# Designing a helical minibinder for a phage head-to-tail adaptor

The site on this Caudoviricetes head-to-tail adaptor poses a problem of mixed chemistry. Its helices present a tryptophan, valines, alanines and glycines alongside long, positively charged side chains. A binder has to cover the nonpolar surface without crowding it or leaving nearby polar groups unpartnered.

Target sequence: MAEQSAIDAVKLQLADEANDLGITDVVIGGWLDSGLTETKTILAGWRAIAAKSAATEDVSESGSSRTIRLHERAIEMIRDWQSRADAEDKATMTDPLGRGRFASHRITRV

Starting minibinder, 79 residues: QSDKRYRLYLRLLITAEEEIEDLIENNPDDSEELKPLKKFIDTVKQSMEKKELSEEQFRKMLIEIQEMLIDIIESMSKQ

Predicted structure:
């Protein structure tokens, strides 16, 4: 199980509503234990928030402006954290001895 | 509007698919439930491209995908 301090660090980057939406310490720890970086775990969390906050419209909550703002905020956070995750992956790929998510064909470029 | 939301939802599915690929790669012995979910996401993406889903149907499917993924992650943690 991932350390609670790592889980808490991820929780600081997610919405307060995350736990009520099912993004619990167990789920966050599971993401980290499954090999996701903290950045990718935060991204996964915001994606889940965006999906779950979109669903509240099925209950006809026309007065639930907080949920609408959460959904819109989650969309913005996904773009930010996706950019950070992409940068993380790119940094890994600039190390020729490192392991990347794609094959490098750069050996000798003339 | 609807074009922007379509692209956003497609991006959510793609990032979920990438997350699942990472999880399978890191946990090959404990990934049997993830493979059907990945297939389901791919099917949803195709349905979106063909405009065969209403926005409400799509939102419900996103919720289902996230619930399934969360359940699988919890199961893997308890194993």
């Amino acid at each position: 199980m991932a350390e609670q301090s790592a889980i808490d660090a991820v929780k600081l980057q997610l919405a307060d509503e995350a736990n009520d939406l099912g993004i619990t310490d167990v789920v966050i720890g599971g993401w980290l234990d499954s090999g996701l970086t903290e950045t990718k775990t935060i991204l996964a969390g915001w994606r889940a928030i965006a999906a779950k906050s979109a669903a509240t419209e099925d209950v006809s909550e026309s007065g639930s402006s907080r949920t609408i703002r959460l959904h819109e905020r989650a969309i913005e956070m996904i773009r930010d954290w996706q950019s950070r995750a992409d940068a993380e992956d790119k940094a890994t790929m600039t190390d020729p001895l490192g392991r990347g998510r794609f094959a490098s064909h750069r050996i000798t470029r003339v | 509007q609807s074009d922007k939301r379509y692209r956003l939802y497609l991006r959510l599915l793609i990032t979920a698919e990438e997350e699942i690929e990472d999880l399978i790669e890191n946990n090959p012995d404990d990934s049997e439930e993830l493979k059907p979910l990945k297939k389901f996401i791919d099917t949803v993406k195709q349905s979106m491209e063909k405009k065969e889903l209403s926005e409400e149907q799509f939102r419900k499917m996103l919720i289902e995908i996230q619930e399934m993924l969360i359940d699988i992650i919890e199961s893997m943690s308890k194993q």

Every structure and binding effect here is a computed prediction, with nothing measured. Mutations are always in the binder, which meets the target through its helices 1 and 3. Each variant is built on the baseline, the best design so far, and compared with it.

## The surface around target W31

L23M is expected to impair binding. L23, in helix 1, only grazes target S34 and L36, and the methionine variant has no reliable bound model. So little contact does not explain the loss, and the baseline stays.

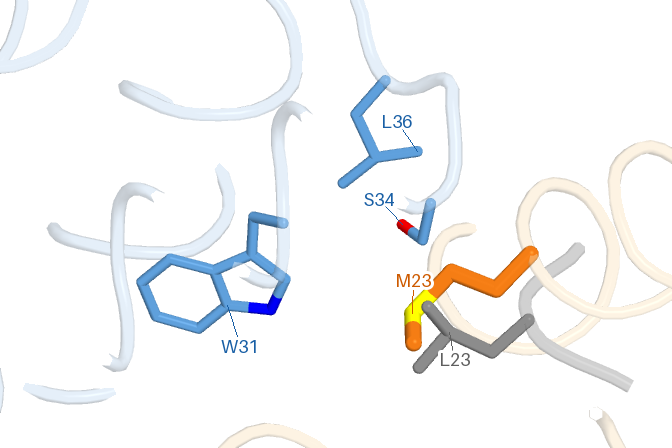
L23M beside target W31, S34 and L36, with the old side chain gray, the new one orange and target residues blue, as in all close-ups. Each close-up shows one of several predicted models, with close polar atoms joined by dashes; the text follows the consensus of the predictions, so the two can differ.

Affinity after E19A+L23E+I73L is predicted to stand far below that of the baseline. E19, in helix 1, hydrogen-bonds to target W31 and forms a salt bridge with target R47, neither of which alanine can do. Meanwhile, position 23 gains a charge near target L36, and the helix 3 side chain against target V27, G30 and W31 changes shape. The variant cannot be placed with confidence, and any of the three could be responsible.

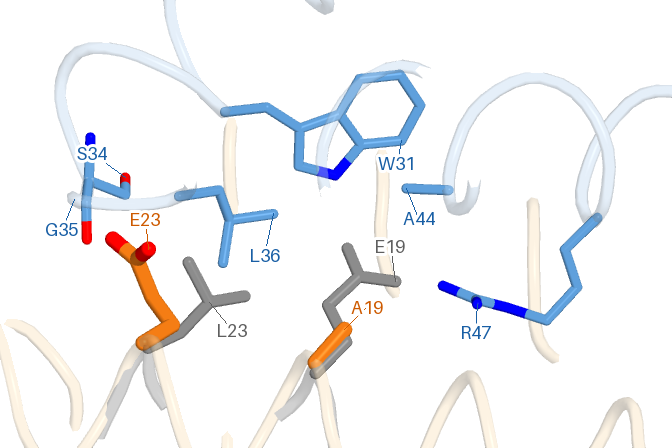
E19A and L23E laid onto the baseline's pose, with target W31, S34, L36 and R47.

E19K, compared with the baseline, is predicted to reduce affinity for the target. No dependable complex emerges, but lysine would put a positive charge beside target R47, presumably trading attraction for repulsion.

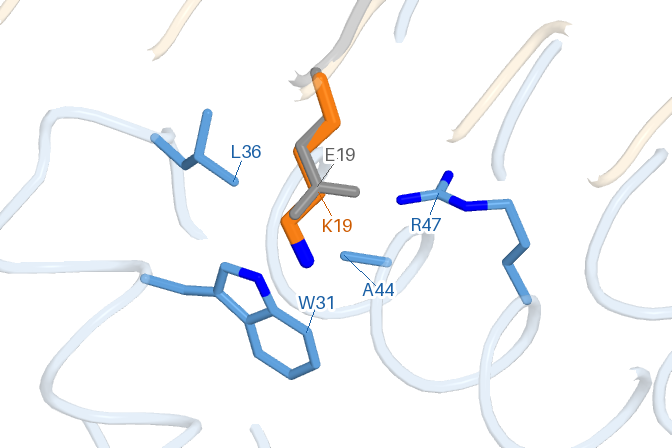
E19K laid onto the baseline's pose, with target W31, L36, A44 and R47.

The modelled interface after E74D is plausibly less stable. E74, in helix 3, rests against target V27. Aspartate keeps the charge but is one methylene shorter and less suited to a helix. Either difference could matter, though the variant's position is too uncertain to tell.

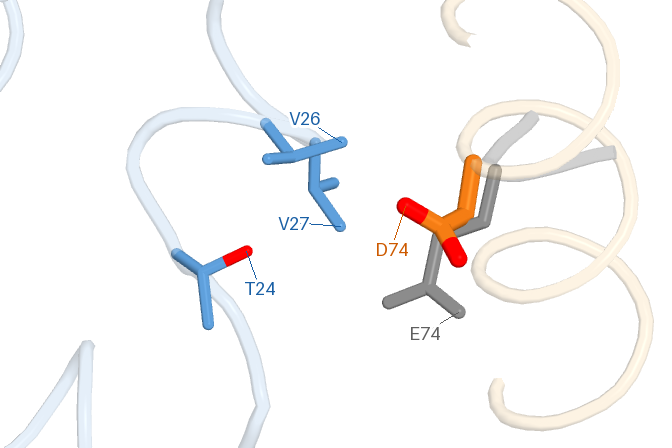
E74D near target T24, V26 and V27.

E19I is expected to impair binding severely. Isoleucine can neither accept a hydrogen bond from target W31 nor pair with target R47, and no trustworthy pose results. Since a neutral replacement also loses, the acid itself seems to be needed. The starting design remains the baseline.

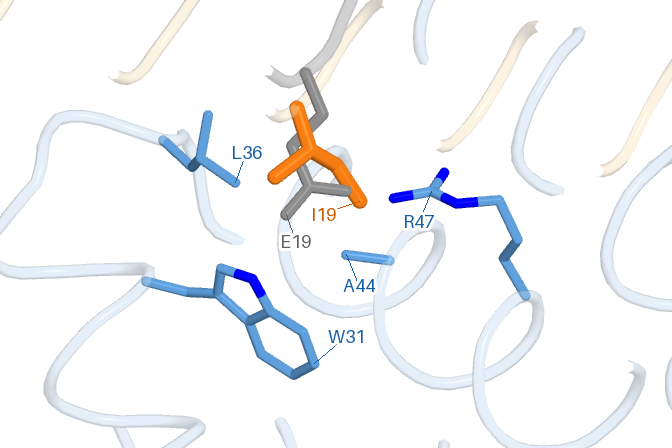
E19I laid onto the baseline's pose, with target W31, L36, A44 and R47.

## Helix 1 and the loop that follows it

Affinity after T15S is predicted to stand above that of the baseline. T15 lies against target R47 and hydrogen-bonds to it. Serine keeps both interactions and adds a hydrogen bond involving the backbone, while binder I63 loses touch with target A55. Removing the methyl group may let the arginine settle closer to helix 1. T15S is carried forward.

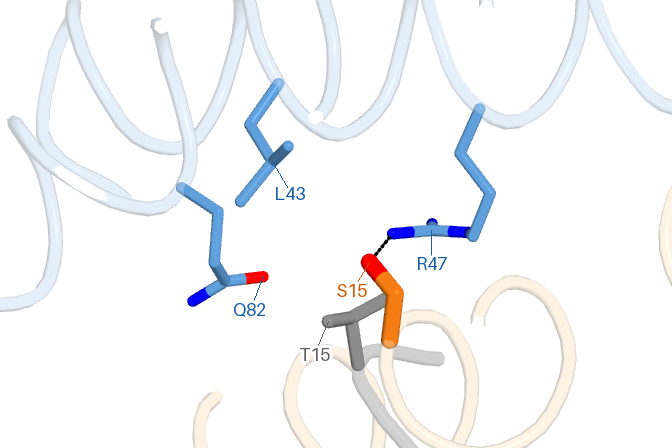
T15S with target L43, R47 and Q82.

L8R+D22N+L23P, compared with the baseline, is predicted to reduce affinity sharply. L8 sits against target I75, D22 forms a salt bridge with target K40, and L23 now contacts target L36. The variant charges a nonpolar contact, neutralizes an acid and puts proline in a helix. It has no reliable bound model, and these effects cannot be separated.

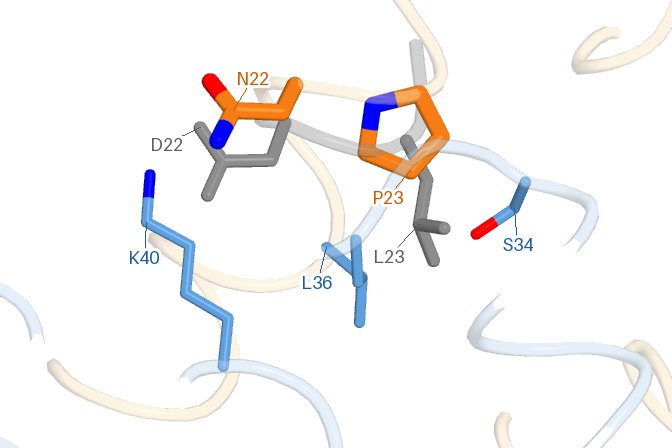
D22N and L23P near target S34, L36 and K40.

The modelled interface after S15N+E19V+M76F is plausibly far less stable. Both binder residues that hydrogen-bond around target W31 and R47 change, and a bulky ring replaces M76, which only brushes target S34 from helix 3. The new contacts are uncertain. Loss of the E19 acid is a likely contributor, but it is not isolated here.

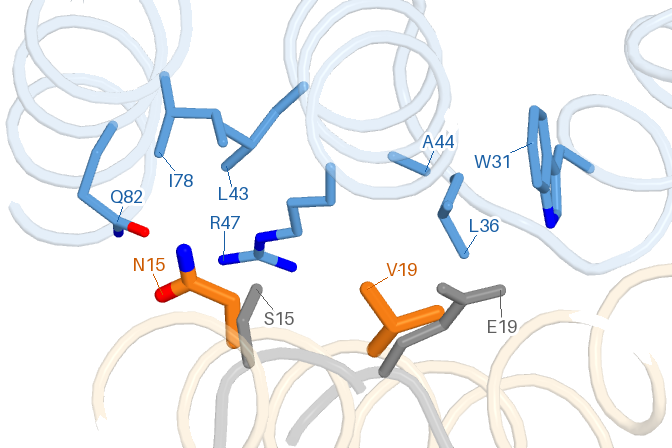
S15N and E19V with target W31, A44, R47 and Q82.

E19S+D22P+L62Y is expected to impair binding greatly. The salt bridges to target R47 and K40 both become impossible, and proline again interrupts helix 1. Tyrosine adds bulk in helix 3, where L62 hardly reaches target A51. No credible pose shows which change matters most.

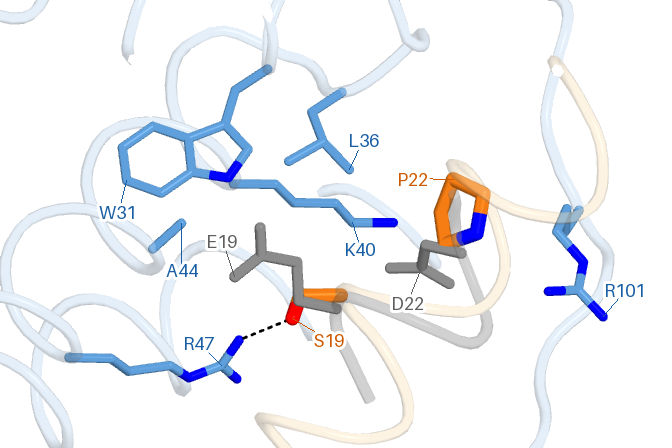
E19S and D22P with target W31, K40, R47 and R101.

Affinity after N27L is predicted to stand far below that of the baseline. N27, in the loop after helix 1, lies against target S34 and hydrogen-bonds to its backbone. Leucine yields no dependable complex, perhaps because a bulky nonpolar group suits this polar edge poorly. The baseline still carries only T15S.

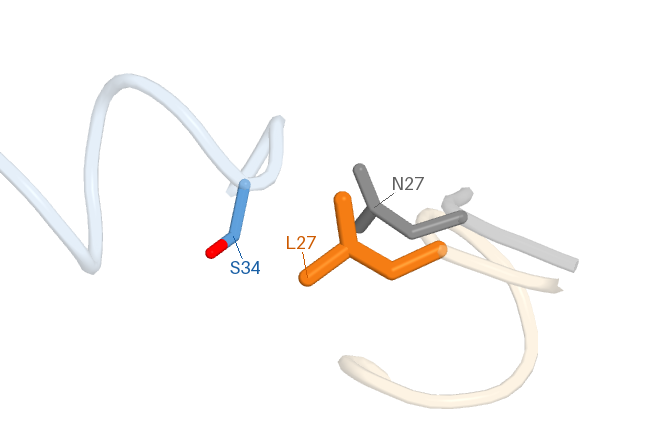
N27L beside target S34.

## The faces opposite target V27, W31 and L36

N26L+I70L+K78M, compared with the baseline, is predicted to enhance affinity for the target. At the end of helix 1, N26 hydrogen-bonds to the backbone of target G35, whereas leucine lies against target G35 and L36. In helix 3, I70 contacts target V27, whereas leucine reaches target W31 and A48. K78 has no steady partner, and methionine just skims target V26.

Elsewhere, binder L62 gains contact with target A51, and binder E74 leaves target V27. Broader nonpolar coverage may explain the gain, though no single mutation can take the credit. All three join the baseline.

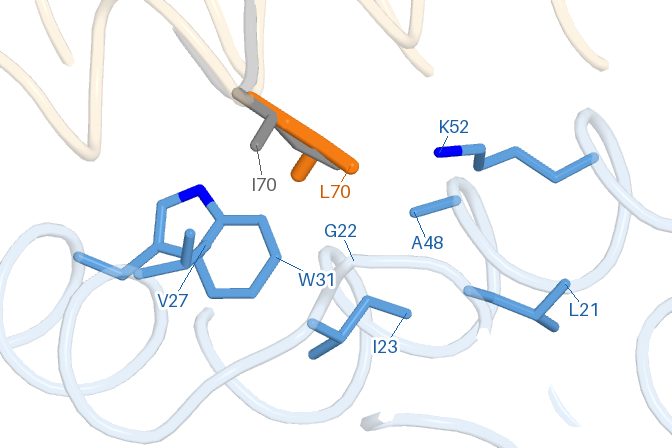
I70L among target I23, V27, W31, A48 and K52.

The modelled interface after I73A is plausibly more stable. I73 presses on target V27, G30 and W31, and alanine retains the V27 and W31 contacts. Binder L12 now meets target I75, binder Q66 meets target R47, and binder E67 regains a salt bridge with target K52, while binder L62 leaves target A51. A smaller side chain opposite a glycine may let the helices seat better. I73A is carried forward.

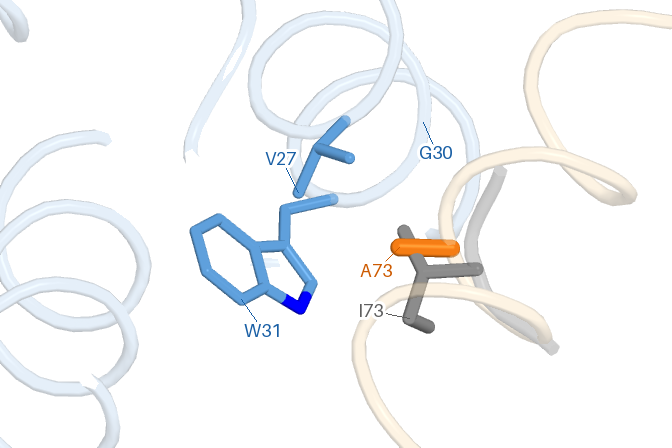
I73A facing target V27, G30 and W31.

E19F is expected to impair binding severely. Phenylalanine keeps the glutamate's contact with target A44 and lies against target W31 and L36, but the hydrogen bond to W31 and the salt bridge with target R47 disappear. Helix 3 gains contacts around target V26 and V27, while binder L12, Q66 and L70 each lose one. Added nonpolar contact apparently cannot replace the acid, so E19 stays.

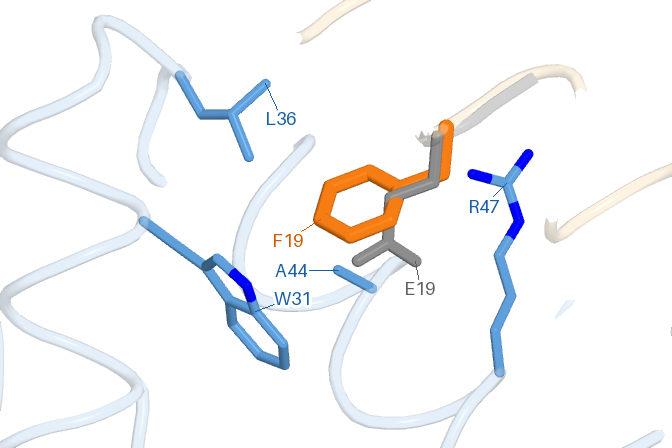
E19F with target W31, L36, A44 and R47.

## The margins near target V26, S34 and E57

Affinity after N27T is predicted to stand about level with that of the baseline. Threonine still touches target S34 but lacks the hydrogen bond to its backbone, while binder S77 gains one to the backbone of target V26. The bond from N27 therefore looks dispensable in this baseline, and the earlier leucine result may reflect size or polarity. N27 is retained.

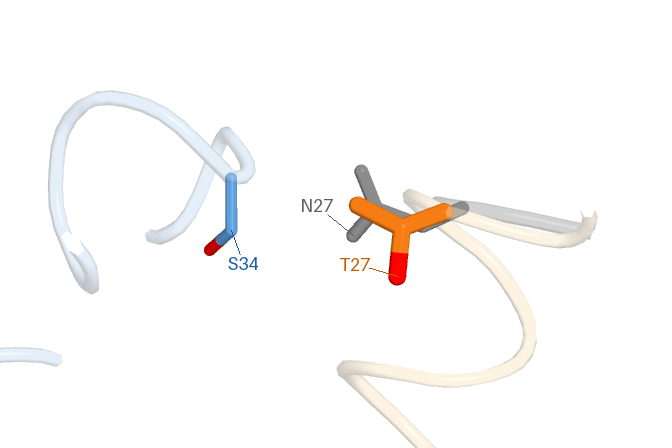
N27T beside target S34.

R5V+D22S+M76L, compared with the baseline, is predicted to reduce affinity substantially. Two salt bridges from helix 1 are removed, R5 to target E57 and D22 to target K40, and the side chain against target S34 becomes branched. The variant cannot be placed reliably, so the individual costs are unknown.

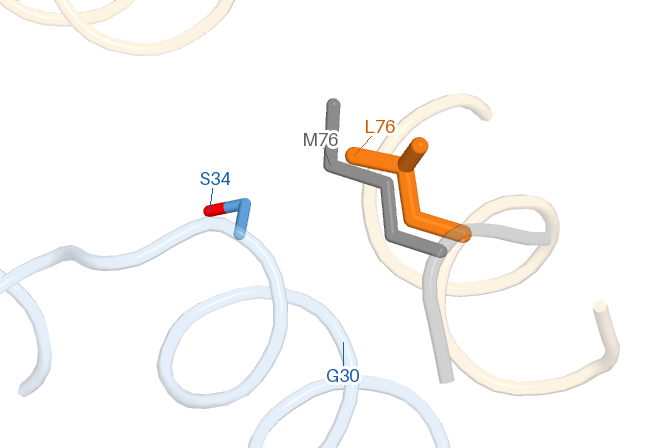
M76L near target G30 and S34.

The modelled interface after E19Q+L62K+A73S is plausibly far less stable. Glutamine keeps the contact with target A44 but loses the bonds to target W31 and R47, despite its similar shape. K62 rests on target A51, which leucine only grazed. S73 adds backbone hydrogen bonds at target V27 and W31 and touches target G30, and binder E74 returns to target V27. These gains may be outweighed by the missing acid, though the other two mutations could also contribute. None is kept.

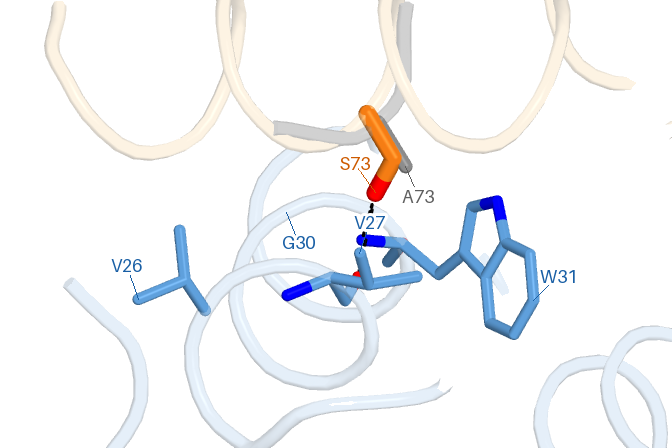
A73S with target V26, V27, G30 and W31.

K51G+M76I+S77A is expected to improve binding. M76 contacts only target S34, while isoleucine spans target G30, D33 and S34. Alanine at 77 keeps serine's contact with target V26, with a nonpolar side chain that favors helices. Position 51, in a loop, has no steady target contact before or after. Binder A73 gains target G30, and binder L70 loses target I23. A closer fit at the end of helix 3 is a reasonable explanation, but the three are not tested separately. All enter the baseline.

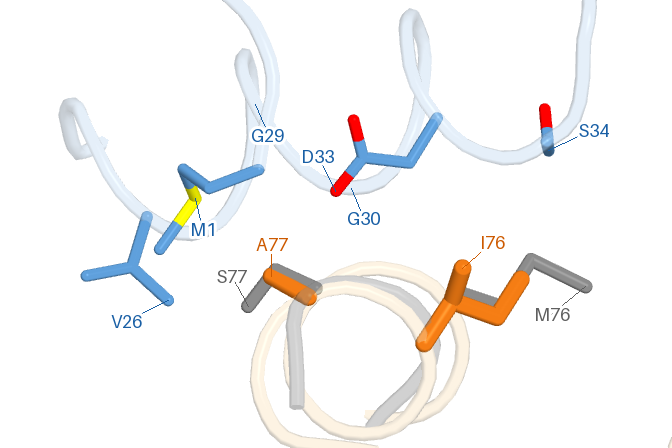
M76I and S77A with target V26, G30, D33 and S34.

Affinity after R5K is predicted to stand roughly level with that of the baseline. R5 now only skirts target T56 and E57, whereas lysine forms a salt bridge with E57. A peripheral ion pair may add little because water competes for both charges. R5 stays.

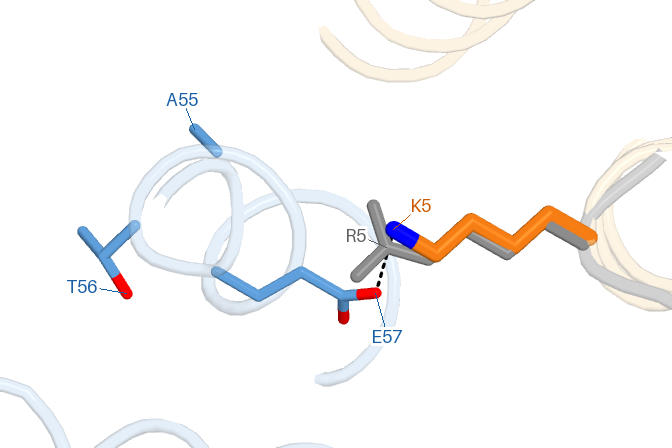
R5K near target A55, T56 and E57.

## The interface as a whole

The best design carries T15S+N26L+K51G+I70L+I73A+M76I+S77A+K78M. It is predicted to bind far better than the starting design, and its interface is modelled with confidence.

Final sequence: QSDKRYRLYLRLLISAEEEIEDLIELNPDDSEELKPLKKFIDTVKQSMEKGELSEEQFRKMLIEIQEMLLDIAESIAMQ

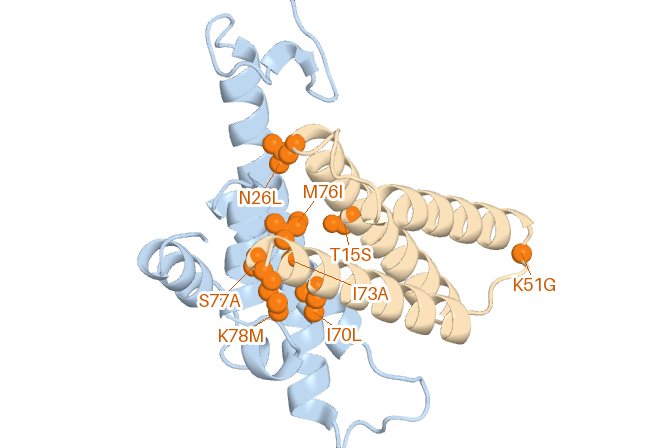
The final complex, with the target pale blue, the binder pale orange and side chains that differ from the start as orange spheres.

On helix 1, the predictions favor a polar core built around target R47. Binder E19 pairs with it and hydrogen-bonds to target W31, supported by a small hydroxyl at 15 and a second acid at 18. Every variant lacking E19 fares worse. Binder D22 pairs with target K40 and R106, although it is never mutated alone. Leucines at 8, 12, 23 and 26 cover nonpolar patches on either side.

On helix 3, they favor close packing over target V26, V27, G30 and W31. Alanine at 73 has direct support, while leucine at 70, isoleucine at 76 and alanine at 77 are supported only in combination. Binder Q66 lies against target R47, A48 and A51, and binder E67 pairs with target K52.

The predictions argue against giving up the acid at 19, shortening E74, exchanging L23 for methionine, or putting leucine at 27, where small polar residues serve. Proline in helix 1 appears only in variants that fare much worse. They favor keeping the charged core intact and fitting compact nonpolar side chains beside it.